Reshaping an antibody interface against CheW

A glutamate on a loop of the chemotaxis protein CheW, from Eubacteriales, sits where the heavy and light chains of this antibody Fv meet, surrounded by charged, polar and hydrophobic side chains. All structures here are generated by computer, and the binding effects are predicted from them rather than measured.

Target sequence: MSTQLVLFKVNNEVFAISINHVNIIEKISDIYKVPDTPVYIEGLINLRGKVHTVFNLRKKFGYQPIDFDDNTRIIILNHESMVGLLVDEVFEIFSTEDSGIKPAPDLISGLSGKFFSGVVEKDGKIVLILDLDKLFEK

Starting design: VH: QVQLVQSGAEVKKPGASVKVSCKASGYNFTSKFMHWVRQAPGQGLEWMGRIFPKAGSAKYAPRLQDRVTMTRDTSTSTVYMELSSLRSEDTAVYYCARLSGSEGLDYWGQGTTVTVSS VL: DVVMTQSPLSLPVTLGQPASISCKSSQSLLDFNFDNALHWFQQRPGQSPRRLIYKASDRASGVPDRFSGSGSGTDFTLKISRVEAEDVGVYYCMQSDQLPYTFGQGTRLEIK

Predicted structure:
């Protein structure tokens, strides 16, 4: 069976989420800080009259913060945690066979493998498929 | 009106498998997570796992992960829970329950009694 | 796993009197949407569980206003202002912040 993955970048690493877990992808707008939250909670954003909590993936993974630019995107999720993921860029929809998805090792690309449900190779590069439940684990 | 209708009672021997169905109606089946919860006689509620029907992706309770499989058929709006290598301790009422975002498990099926006895 | 602890486990109440059930979690249930991911269910004898309260304090549709929920973080309370005969059953709290979802042990409410 094939799986459609939305590919995005954080700190020049390529990540993916199944398209079935993506509601909508929006450009960034004003983010309103919320005090006393973990550093990776960027704040709240109002997108088309709906308020979403912004989860900064770069900060969650411990990468150096960067300024937002015209490529910055928020991926609004279809997940039990109805948050938006802040990413550096969304650039492709990639179709792969389920047999091409391999288990993530315990450590990959300097990150704990627990955050990934699998890895897949695309054009000689490793694509890290997020496990959203582990990502939002406290 | 939202309804979750489960398959009928099952009697099984130890070592067998059981597959319980849960047919959903009255809402967009693929838009909401479906959970499974069981209750042994005279006991509390135990979460078993959940499936997202749109993706077909599932997560299971660690205690059951090696024996439980959850699937769905989007053409019939039905989720399935299969529990293998049954033991007497698996005797319980099995419920499907729909997750409504942050509002918890808002609709529950009627329950399916599974009895495991020699 | 998040441990959910209910007290009391057995709650005999005189008809028409108030009842109060405590639920404590081993960690904060404030989720990434800033909602308390704590829900209350009623299970009448021989029936499926029924949602009473969600997000700690919001009453589900069709639930009488004598039921109320309160609390945040780790400490939560379900209150019934005047117990009626139909309230007999077992009450469960559940957290939906972290997998696996976990339930309290249940509180059996009986009319004495």
């Amino acid at each position: 069976m094939s799986t459609q993955l939305v590919l995005f970048k954080v700190n020049n690493e390529v990540f993916a989420i199944s398209i079935n877990h993506v509601n909508i992808i929006e450009k960034i707008s004003d983010i309103y800080k919320v005090p006393d939250t973990p550093v990776y909670i960027e704040g709240l954003i109002n997108l088309r009259g709906k308020v979403h909590t912004v989860f900064n993936l770069r900060k969650k993974f411990g990468y150096q913060p960067i300024d937002f630019d015209d490529n910055t995107r928020i991926i609004i999720l279809n997940h039990e945690s109805m948050v938006g993921l802040l990413v550096d860029e969304v650039f492709e929809i990639f179709s792969t066979e389920d047999s091409g998805i391999k288990p993530a090792p315990d450590l990959i690309s300097g990150l704990s493998g627990k955050f990934f449900s699998g890895v897949v190779e695309k054009d000689g590069k490793i694509v890290l498929i997020l496990d959203l439940d582990k990502l939002f684990e406290k | 009106q939202v309804q979750l209708v489960q398959s009928g009672a099952e009697v099984k021997k130890p070592g067998a498998s059981v597959k319980v169905s849960c047919k959903a109606s009255g809402y967009n089946f693929t838009s909401k997570f479906m959970h499974w919860v069981r209750q042994a006689p005279g006991q509390g509620l135990e979460w078993m796992g959940r499936i997202f029907p749109k993706a077909g992706s599932a997560k299971y309770a660690p205690r059951l992960q090696d024996r439980v499989t959850m699937t769905r058929d989007t053409s019939t709006s039905t989720v399935y829970m299969e529990l293998s290598s049954l033991r007497s301790e698996d005797t319980a009422v099995y419920y499907c329950a729909r997750l409504s975002g942050s509002e918890g498990l808002d609709y529950w099926g009627q329950g399916t009694t599974v009895t495991v006895s020699s | 796993d998040v441990v959910m602890t209910q007290s009391p486990l057995s709650l005999p109440v005189t008809l028409g009197q108030p009842a109060s059930i405590s639920c404590k979690s081993s960690q904060s249930l404030l989720d990434f949407n800033f909602d308390n991911a704590l829900h209350w269910f009623q299970q009448r004898p021989g029936q499926s569980p029924r949602r009473l309260i969600y997000k700690a304090s919001d009453r589900a549709s069709g639930v009488p206003d004598r039921f109320s929920g309160s609390g945040s973080g780790t400490d939560f309370t379900l209150k019934i202002s005047r117990v009626e005969a139909e309230d007999v059953g077992v009450y469960y709290c559940m957290q939906s912040d972290q997998l696996p979802y976990t339930f309290g042990q249940g509180t059996r409410l009986e009319i004495k």

Numbering is sequential along each chain. Antibody residues are marked heavy or light, and unmarked residues belong to CheW. The glutamate is Glu80. Elsewhere, heavy CDR-H2 lies against Asn20 and His21, while light CDR-L1 covers a largely hydrophobic patch that includes Val34, Phe55 and Phe136. Each step mutates the best design so far, called the template.

Step 1. Heavy Arg50 forms salt bridges with Glu80 and Asp133. Is heavy arginine 50 to tyrosine a gain-of-affinity mutation?

Result: No, predicted affinity falls sharply, and the template stays. The variant cannot be placed reliably on CheW, so its contacts are unknown. A neutral tyrosine probably cannot replace a positive charge between these acidic side chains.

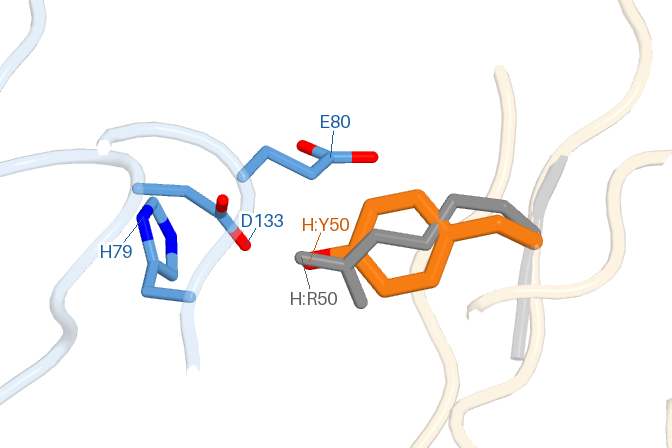
Heavy arginine 50 to tyrosine, overlaid on the template's pose, with the old side chain gray, the new one orange, and CheW's His79, Glu80 and Asp133 blue. Only one of the repeated predictions is pictured each time, with dashes for its possible hydrogen bonds; the discussion ignores those that don't recur across predictions.

Step 2. Light Phe32 rests against Tyr40, Ile41, Phe55, Phe136 and Lys138, and makes a backbone hydrogen bond to Thr53. Is light phenylalanine 32 to leucine worth pursuing for binding?

Result: Yes, the variant is predicted to bind better and becomes the template. The leucine keeps the Thr53 bond and touches Val83 and Phe136, while light Ser28 gains a backbone hydrogen bond to Lys138. A smaller hydrophobic side chain may let the loop settle more comfortably.

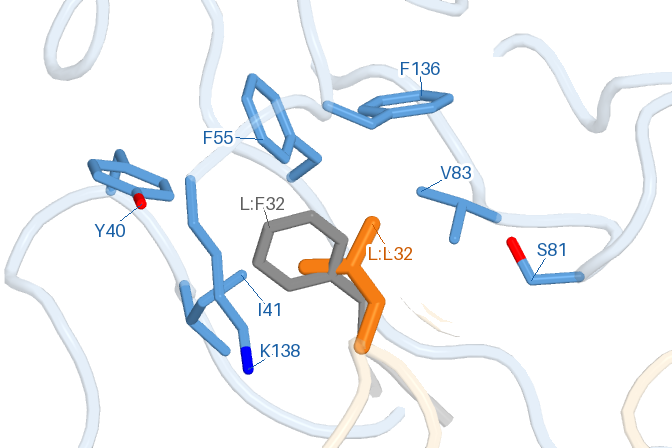
Light phenylalanine 32 to leucine, among CheW's Tyr40, Ile41, Phe55, Val83 and Phe136.

Step 3. In the same loop, light Phe34 contacts Val34, Thr37 and Leu44. What does light phenylalanine 34 to leucine do to binding?

Result: Nothing notable; predicted binding holds steady, and the template is unchanged. The leucine still reaches Val34 and Leu44, and light Leu32 picks up Ser81. This patch does not seem to need an aromatic ring.

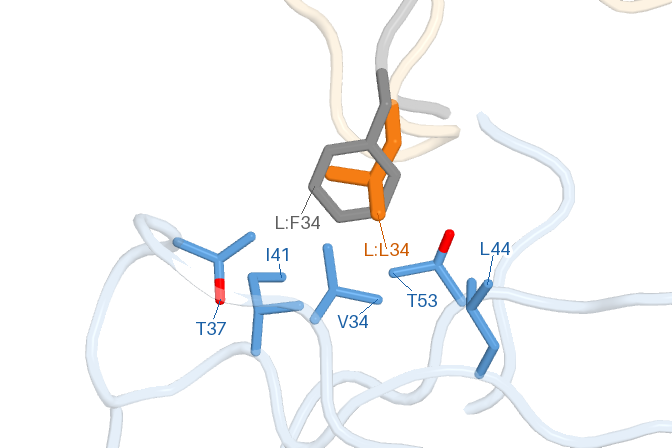
Light phenylalanine 34 to leucine, beside CheW's Val34, Thr37 and Leu44.

Step 4. Heavy Ala55, in CDR-H2, sits against His21. Would heavy alanine 55 to serine be preferred over the template for engaging CheW?

Result: No, the template is expected to bind far better. No dependable structure of the complex emerges, so contacts cannot explain the loss. The spot may be too tight or too dry for an added hydroxyl.

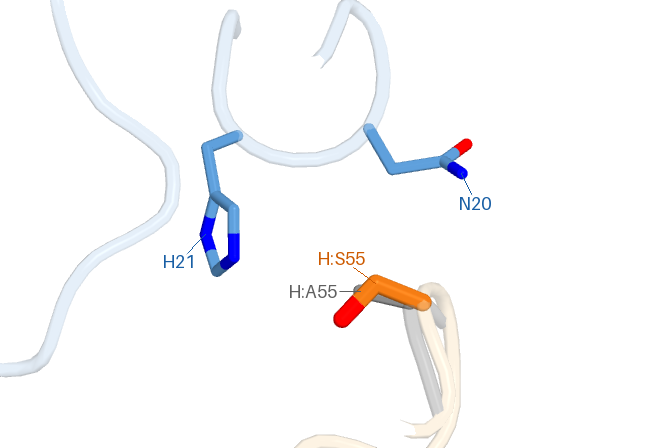
Heavy alanine 55 to serine, overlaid on the template's pose near CheW's Asn20 and His21.

Step 5. Heavy Leu99, in CDR-H3, leans on Glu80, and light Phe34 touches Val34, Thr37 and Leu44. Should heavy leucine 99 to phenylalanine and light phenylalanine 34 to leucine go into the affinity-maturation round?

Result: Yes; they boost predicted binding, and both enter the template. Each new side chain keeps its predecessor's partners. Because the light mutation alone is neutral in step 3, the gain probably comes from heavy Phe99, by itself or through the pairing. Its flat ring may cover the Glu80 side chain better.

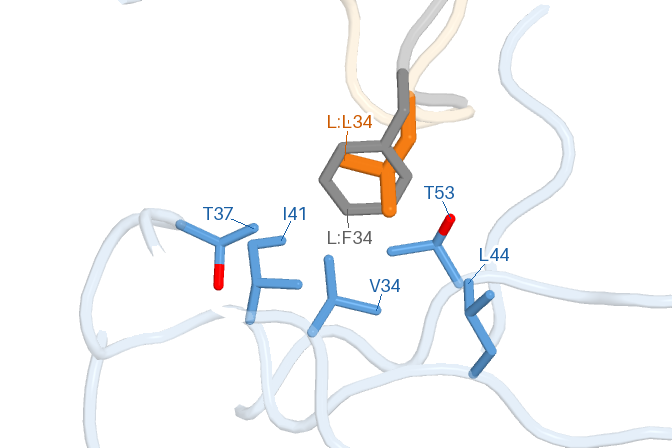
Light phenylalanine 34 to leucine, with CheW's Val34, Thr37, Ile41, Leu44 and Thr53.

Step 6. Heavy Phe52 touches His21 and Asn78, heavy Ser57 hydrogen-bonds to His21, and heavy Phe99 lies on Glu80. With heavy phenylalanine 52 to histidine, heavy serine 57 to alanine and heavy phenylalanine 99 to glycine, would the complex be more or less stable?

Result: Much less stable, as modelled, so none is kept. Heavy His52 retains only His21, heavy Ala57 and heavy Gly99 make no lasting contact, and heavy Ala55 leaves His21. Lost packing and the missing hydroxyl could each contribute.

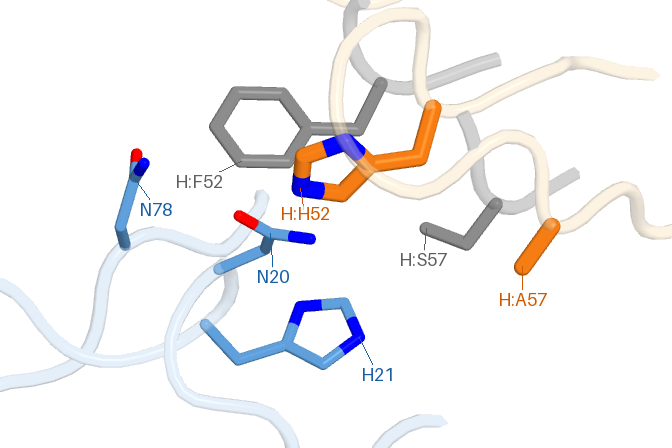
Heavy phenylalanine 52 to histidine and heavy serine 57 to alanine, near CheW's Asn20, His21 and Asn78.

Step 7. Light Leu32 nestles against Phe55, Val83 and Phe136, with its backbone bond to Thr53. Does light leucine 32 to tryptophan bring a gain in affinity?

Result: No, it reduces predicted affinity, and leucine stays. The tryptophan keeps Thr53, spreads over Pro38, Tyr40, Ile41, Phe136 and Lys138, and hydrogen-bonds to the Phe136 backbone. Other light residues gain contacts too, but the packing with Phe55 and Val83 goes, as does the bond from light Ser28 to Lys138. As in step 2, fit appears to matter more than reach.

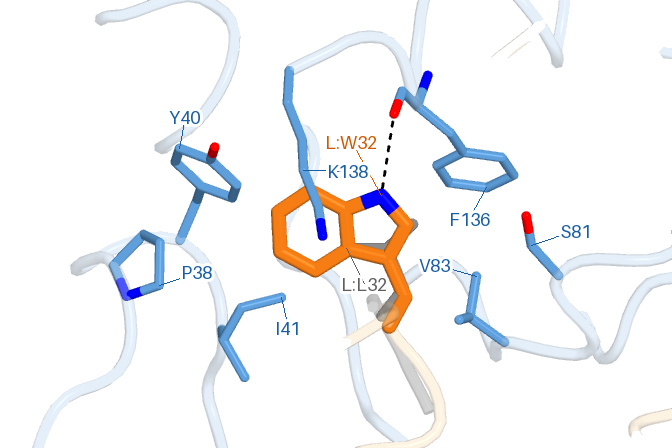
Light leucine 32 to tryptophan, among CheW's Pro38, Tyr40, Ile41, Val83, Phe136 and Lys138.

Step 8. Heavy Phe33, in CDR-H1, covers His79 and Glu80, and light Leu30 makes a backbone hydrogen bond to Lys138. Is heavy phenylalanine 33 to threonine, with light leucine 30 to valine, worth pursuing?

Result: No, the pair is predicted to bind worse and is dropped. Heavy Thr33 touches and hydrogen-bonds to Glu80 but gives up His79, and heavy Ala55 loses His21. Light Val30 keeps the backbone bond. The new polar contact may not repay the lost ring, though neither mutation is tested alone.

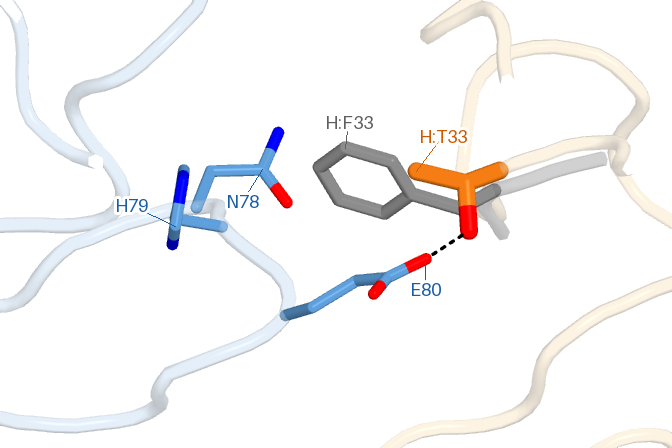
Heavy phenylalanine 33 to threonine, beside CheW's Asn78, His79 and Glu80.

Step 9. Heavy Ala55 rests on His21 in the template. What does heavy alanine 55 to asparagine do to binding?

Result: It greatly weakens computed binding, so alanine stays. The asparagine turns to Asn20 and hydrogen-bonds to its backbone. Meanwhile heavy Phe52 loses His21, heavy Lys54 loses Asn20, and heavy Arg50 loses its salt bridge to Asp133. Together with the serine result, this suggests that a larger, polar side chain here unseats CDR-H2.

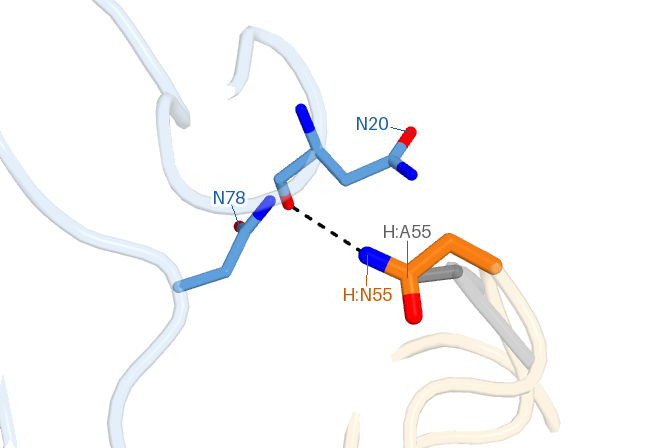
Heavy alanine 55 to asparagine, with the template overlaid on the new pose, near CheW's Asn20 and Asn78.

Step 10. Heavy His35 hydrogen-bonds to Glu80, which heavy Phe99 also touches. Would heavy histidine 35 to alanine plus heavy phenylalanine 99 to tryptophan be preferred over the template?

Result: No, the template is predicted to bind far better. Heavy Ala35 has no stable contact, although heavy Trp99 and light Tyr101 press on Glu80. Packing probably cannot replace a hydrogen bond to an enclosed carboxylate, but the tryptophan's bulk could also be at fault.

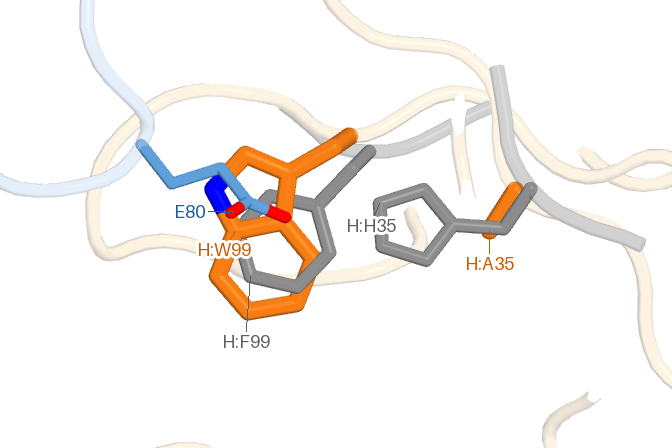
Heavy histidine 35 to alanine and heavy phenylalanine 99 to tryptophan, around CheW's Glu80.

Step 11. Heavy Ser57 hydrogen-bonds to His21 and light Tyr101 to Glu80, while light Leu32 meets Thr53, Phe55, Val83 and Phe136. Should heavy serine 57 to threonine, light leucine 32 to threonine and light tyrosine 101 to isoleucine go into affinity maturation?

Result: No; together they badly undermine predicted binding. Light Ile101 lets go of Glu80, and heavy Thr57 only grazes His21. Light Thr32 gains a hydrogen bond to Ser81 but loses Phe55 and Val83. Poorer hydrophobic packing and the lost Glu80 bond are plausible causes that cannot be separated here.

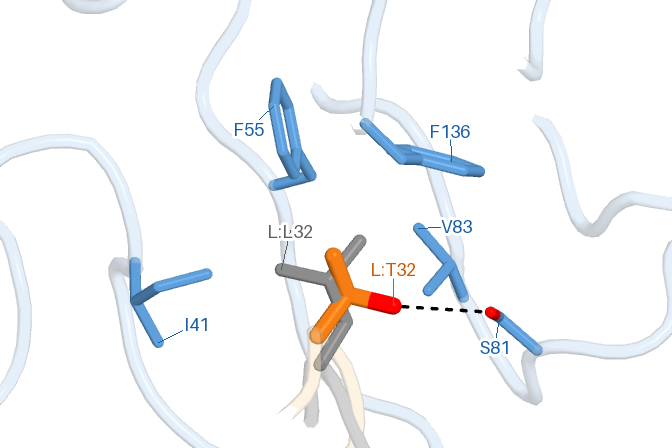
Light leucine 32 to threonine, among CheW's Phe55, Ser81, Val83 and Phe136.

Step 12. Heavy Ser57 bonds to His21, heavy Ser102 just brushes Met82, and light Ser96 has no regular partner on CheW. With heavy serine 57 to threonine, heavy serine 102 to aspartate and light serine 96 to threonine, would the complex be more or less stable?

Result: More stable, by prediction, and all three join the template. Heavy Thr57 keeps the His21 bond, heavy Asp102 now lies against Met82, and light Thr96 still makes no consistent contact. Closer CDR-H3 packing may help, but no single mutation can take the credit.

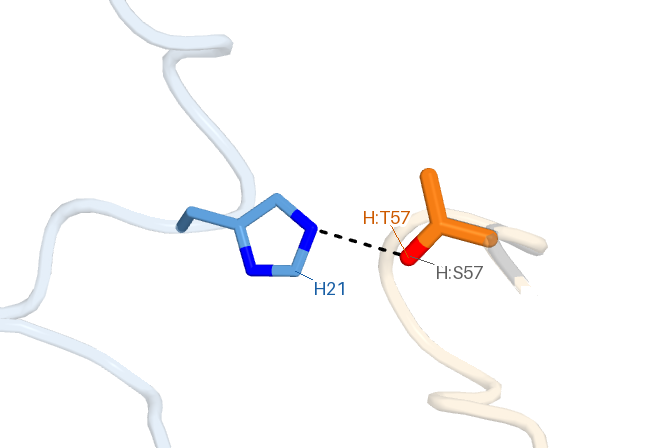
Heavy serine 57 to threonine, beside CheW's His21.

Step 13. Heavy Phe52 contacts His21 and Asn78, and light Leu99, in CDR-L3, contacts Asp133. Are heavy phenylalanine 52 to serine and light leucine 99 to methionine a gain-of-affinity pair?

Result: No, computed affinity drops steeply, and the template stands. Heavy Ser52 falls out of contact, and light Met99 only skims Glu80 and Asp133. Heavy Ala55 and heavy Thr57 both lose His21. The ring may brace CDR-H2 against CheW, though the methionine could share the blame.

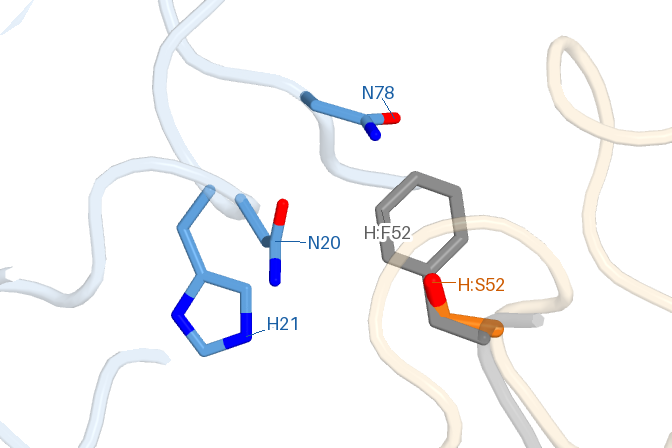
Heavy phenylalanine 52 to serine, near CheW's Asn20, His21 and Asn78.

Step 14. Heavy His35 and heavy Phe99 both engage Glu80, and light Leu34 touches Val34 and Thr37. Is a variant with heavy histidine 35 to phenylalanine, heavy phenylalanine 99 to leucine and light leucine 34 to isoleucine worth pursuing?

Result: No, it is expected to bind far worse. Its placement is too uncertain to reveal contacts. Phenylalanine cannot supply the histidine's hydrogen bond, which echoes step 10, but the other mutations may matter too.

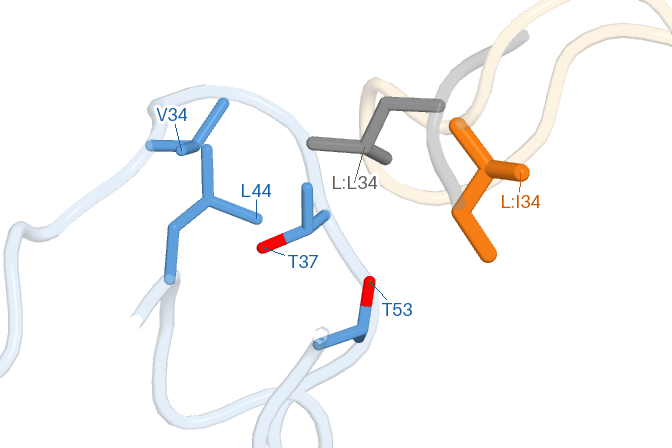
Light leucine 34 to isoleucine, overlaid on the template's pose beside CheW's Val34, Thr37, Leu44 and Thr53.

Step 15. Light Gln27 hardly reaches Lys138, light Leu32 meets Thr53, Phe55, Val83 and Phe136, and light Tyr101 hydrogen-bonds to Glu80. What do light glutamine 27 to tryptophan, light leucine 32 to glutamate and light tyrosine 101 to lysine do to binding?

Result: They weaken predicted binding and are not kept. Light Trp27 settles on Lys138, and light Lys101 forms a salt bridge with Glu80. However, light Glu32 trades Thr53 and Phe55 for Ser81, and heavy Ala55 and heavy Thr57 lose His21. The cost of a charge in the hydrophobic patch may outweigh the gains.

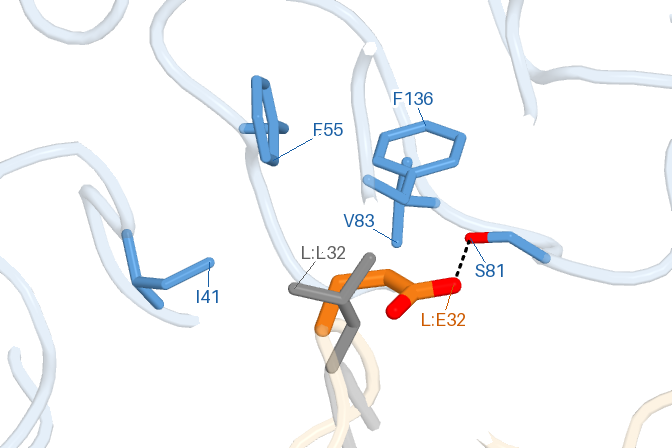
Light leucine 32 to glutamate, among CheW's Phe55, Ser81, Val83 and Phe136.

Step 16. Heavy Lys54, in CDR-H2, lies along Asn20. Would heavy lysine 54 to histidine be preferred over the template?

Result: No, the template has far better predicted binding. The histidine still touches Asn20, but heavy Ala55 shifts from His21 to Asn20, and heavy Phe52 and heavy Thr57 also lose His21. Replacing a flexible chain with a ring seems to displace the loop.

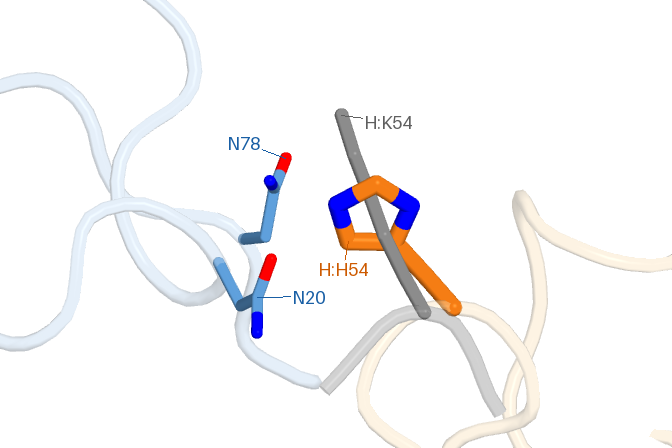
Heavy lysine 54 to histidine, near CheW's Asn20 and Asn78.

The best design overall is the template from step 12, predicted to bind far better than the start. It carries heavy Thr57, heavy Phe99, heavy Asp102, light Leu32, light Leu34 and light Thr96, and its interface is modelled with confidence.

Final design: VH: QVQLVQSGAEVKKPGASVKVSCKASGYNFTSKFMHWVRQAPGQGLEWMGRIFPKAGTAKYAPRLQDRVTMTRDTSTSTVYMELSSLRSEDTAVYYCARFSGDEGLDYWGQGTTVTVSS VL: DVVMTQSPLSLPVTLGQPASISCKSSQSLLDLNLDNALHWFQQRPGQSPRRLIYKASDRASGVPDRFSGSGSGTDFTLKISRVEAEDVGVYYCMQTDQLPYTFGQGTRLEIK

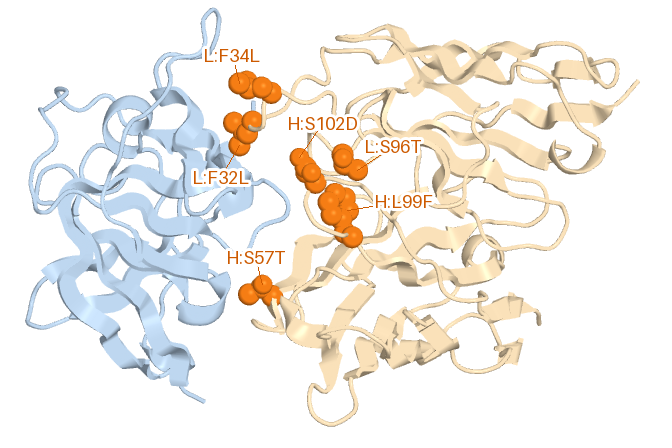
The whole final complex, with CheW pale blue, the antibody pale orange, and side chains that differ from the start as orange spheres.

What does CheW want from a binder? Around Glu80, the predictions favor a positive charge at heavy 50, hydrogen bonds from heavy His35 and light Tyr101, and phenylalanines at heavy 33 and heavy 99, although several of these are tested only in combination. Heavy Lys59 pairs with Asp131 and Asp133, and light Asp97 with Lys138, but neither is varied. Heavy Asp102 adds contact with Met82.

On the hydrophobic patch, they favor leucine at light 32 over larger aromatic rings, and the variants with a polar or charged residue there also fare worse. Light 34 accepts leucine or phenylalanine.

At Asn20 and His21, they favor heavy Phe52, heavy Lys54, a small nonpolar heavy Ala55, and a hydroxyl at heavy 57. The mutations to avoid are those that pull this loop off His21 or strip Glu80 of its polar partners, even when they create new contacts elsewhere.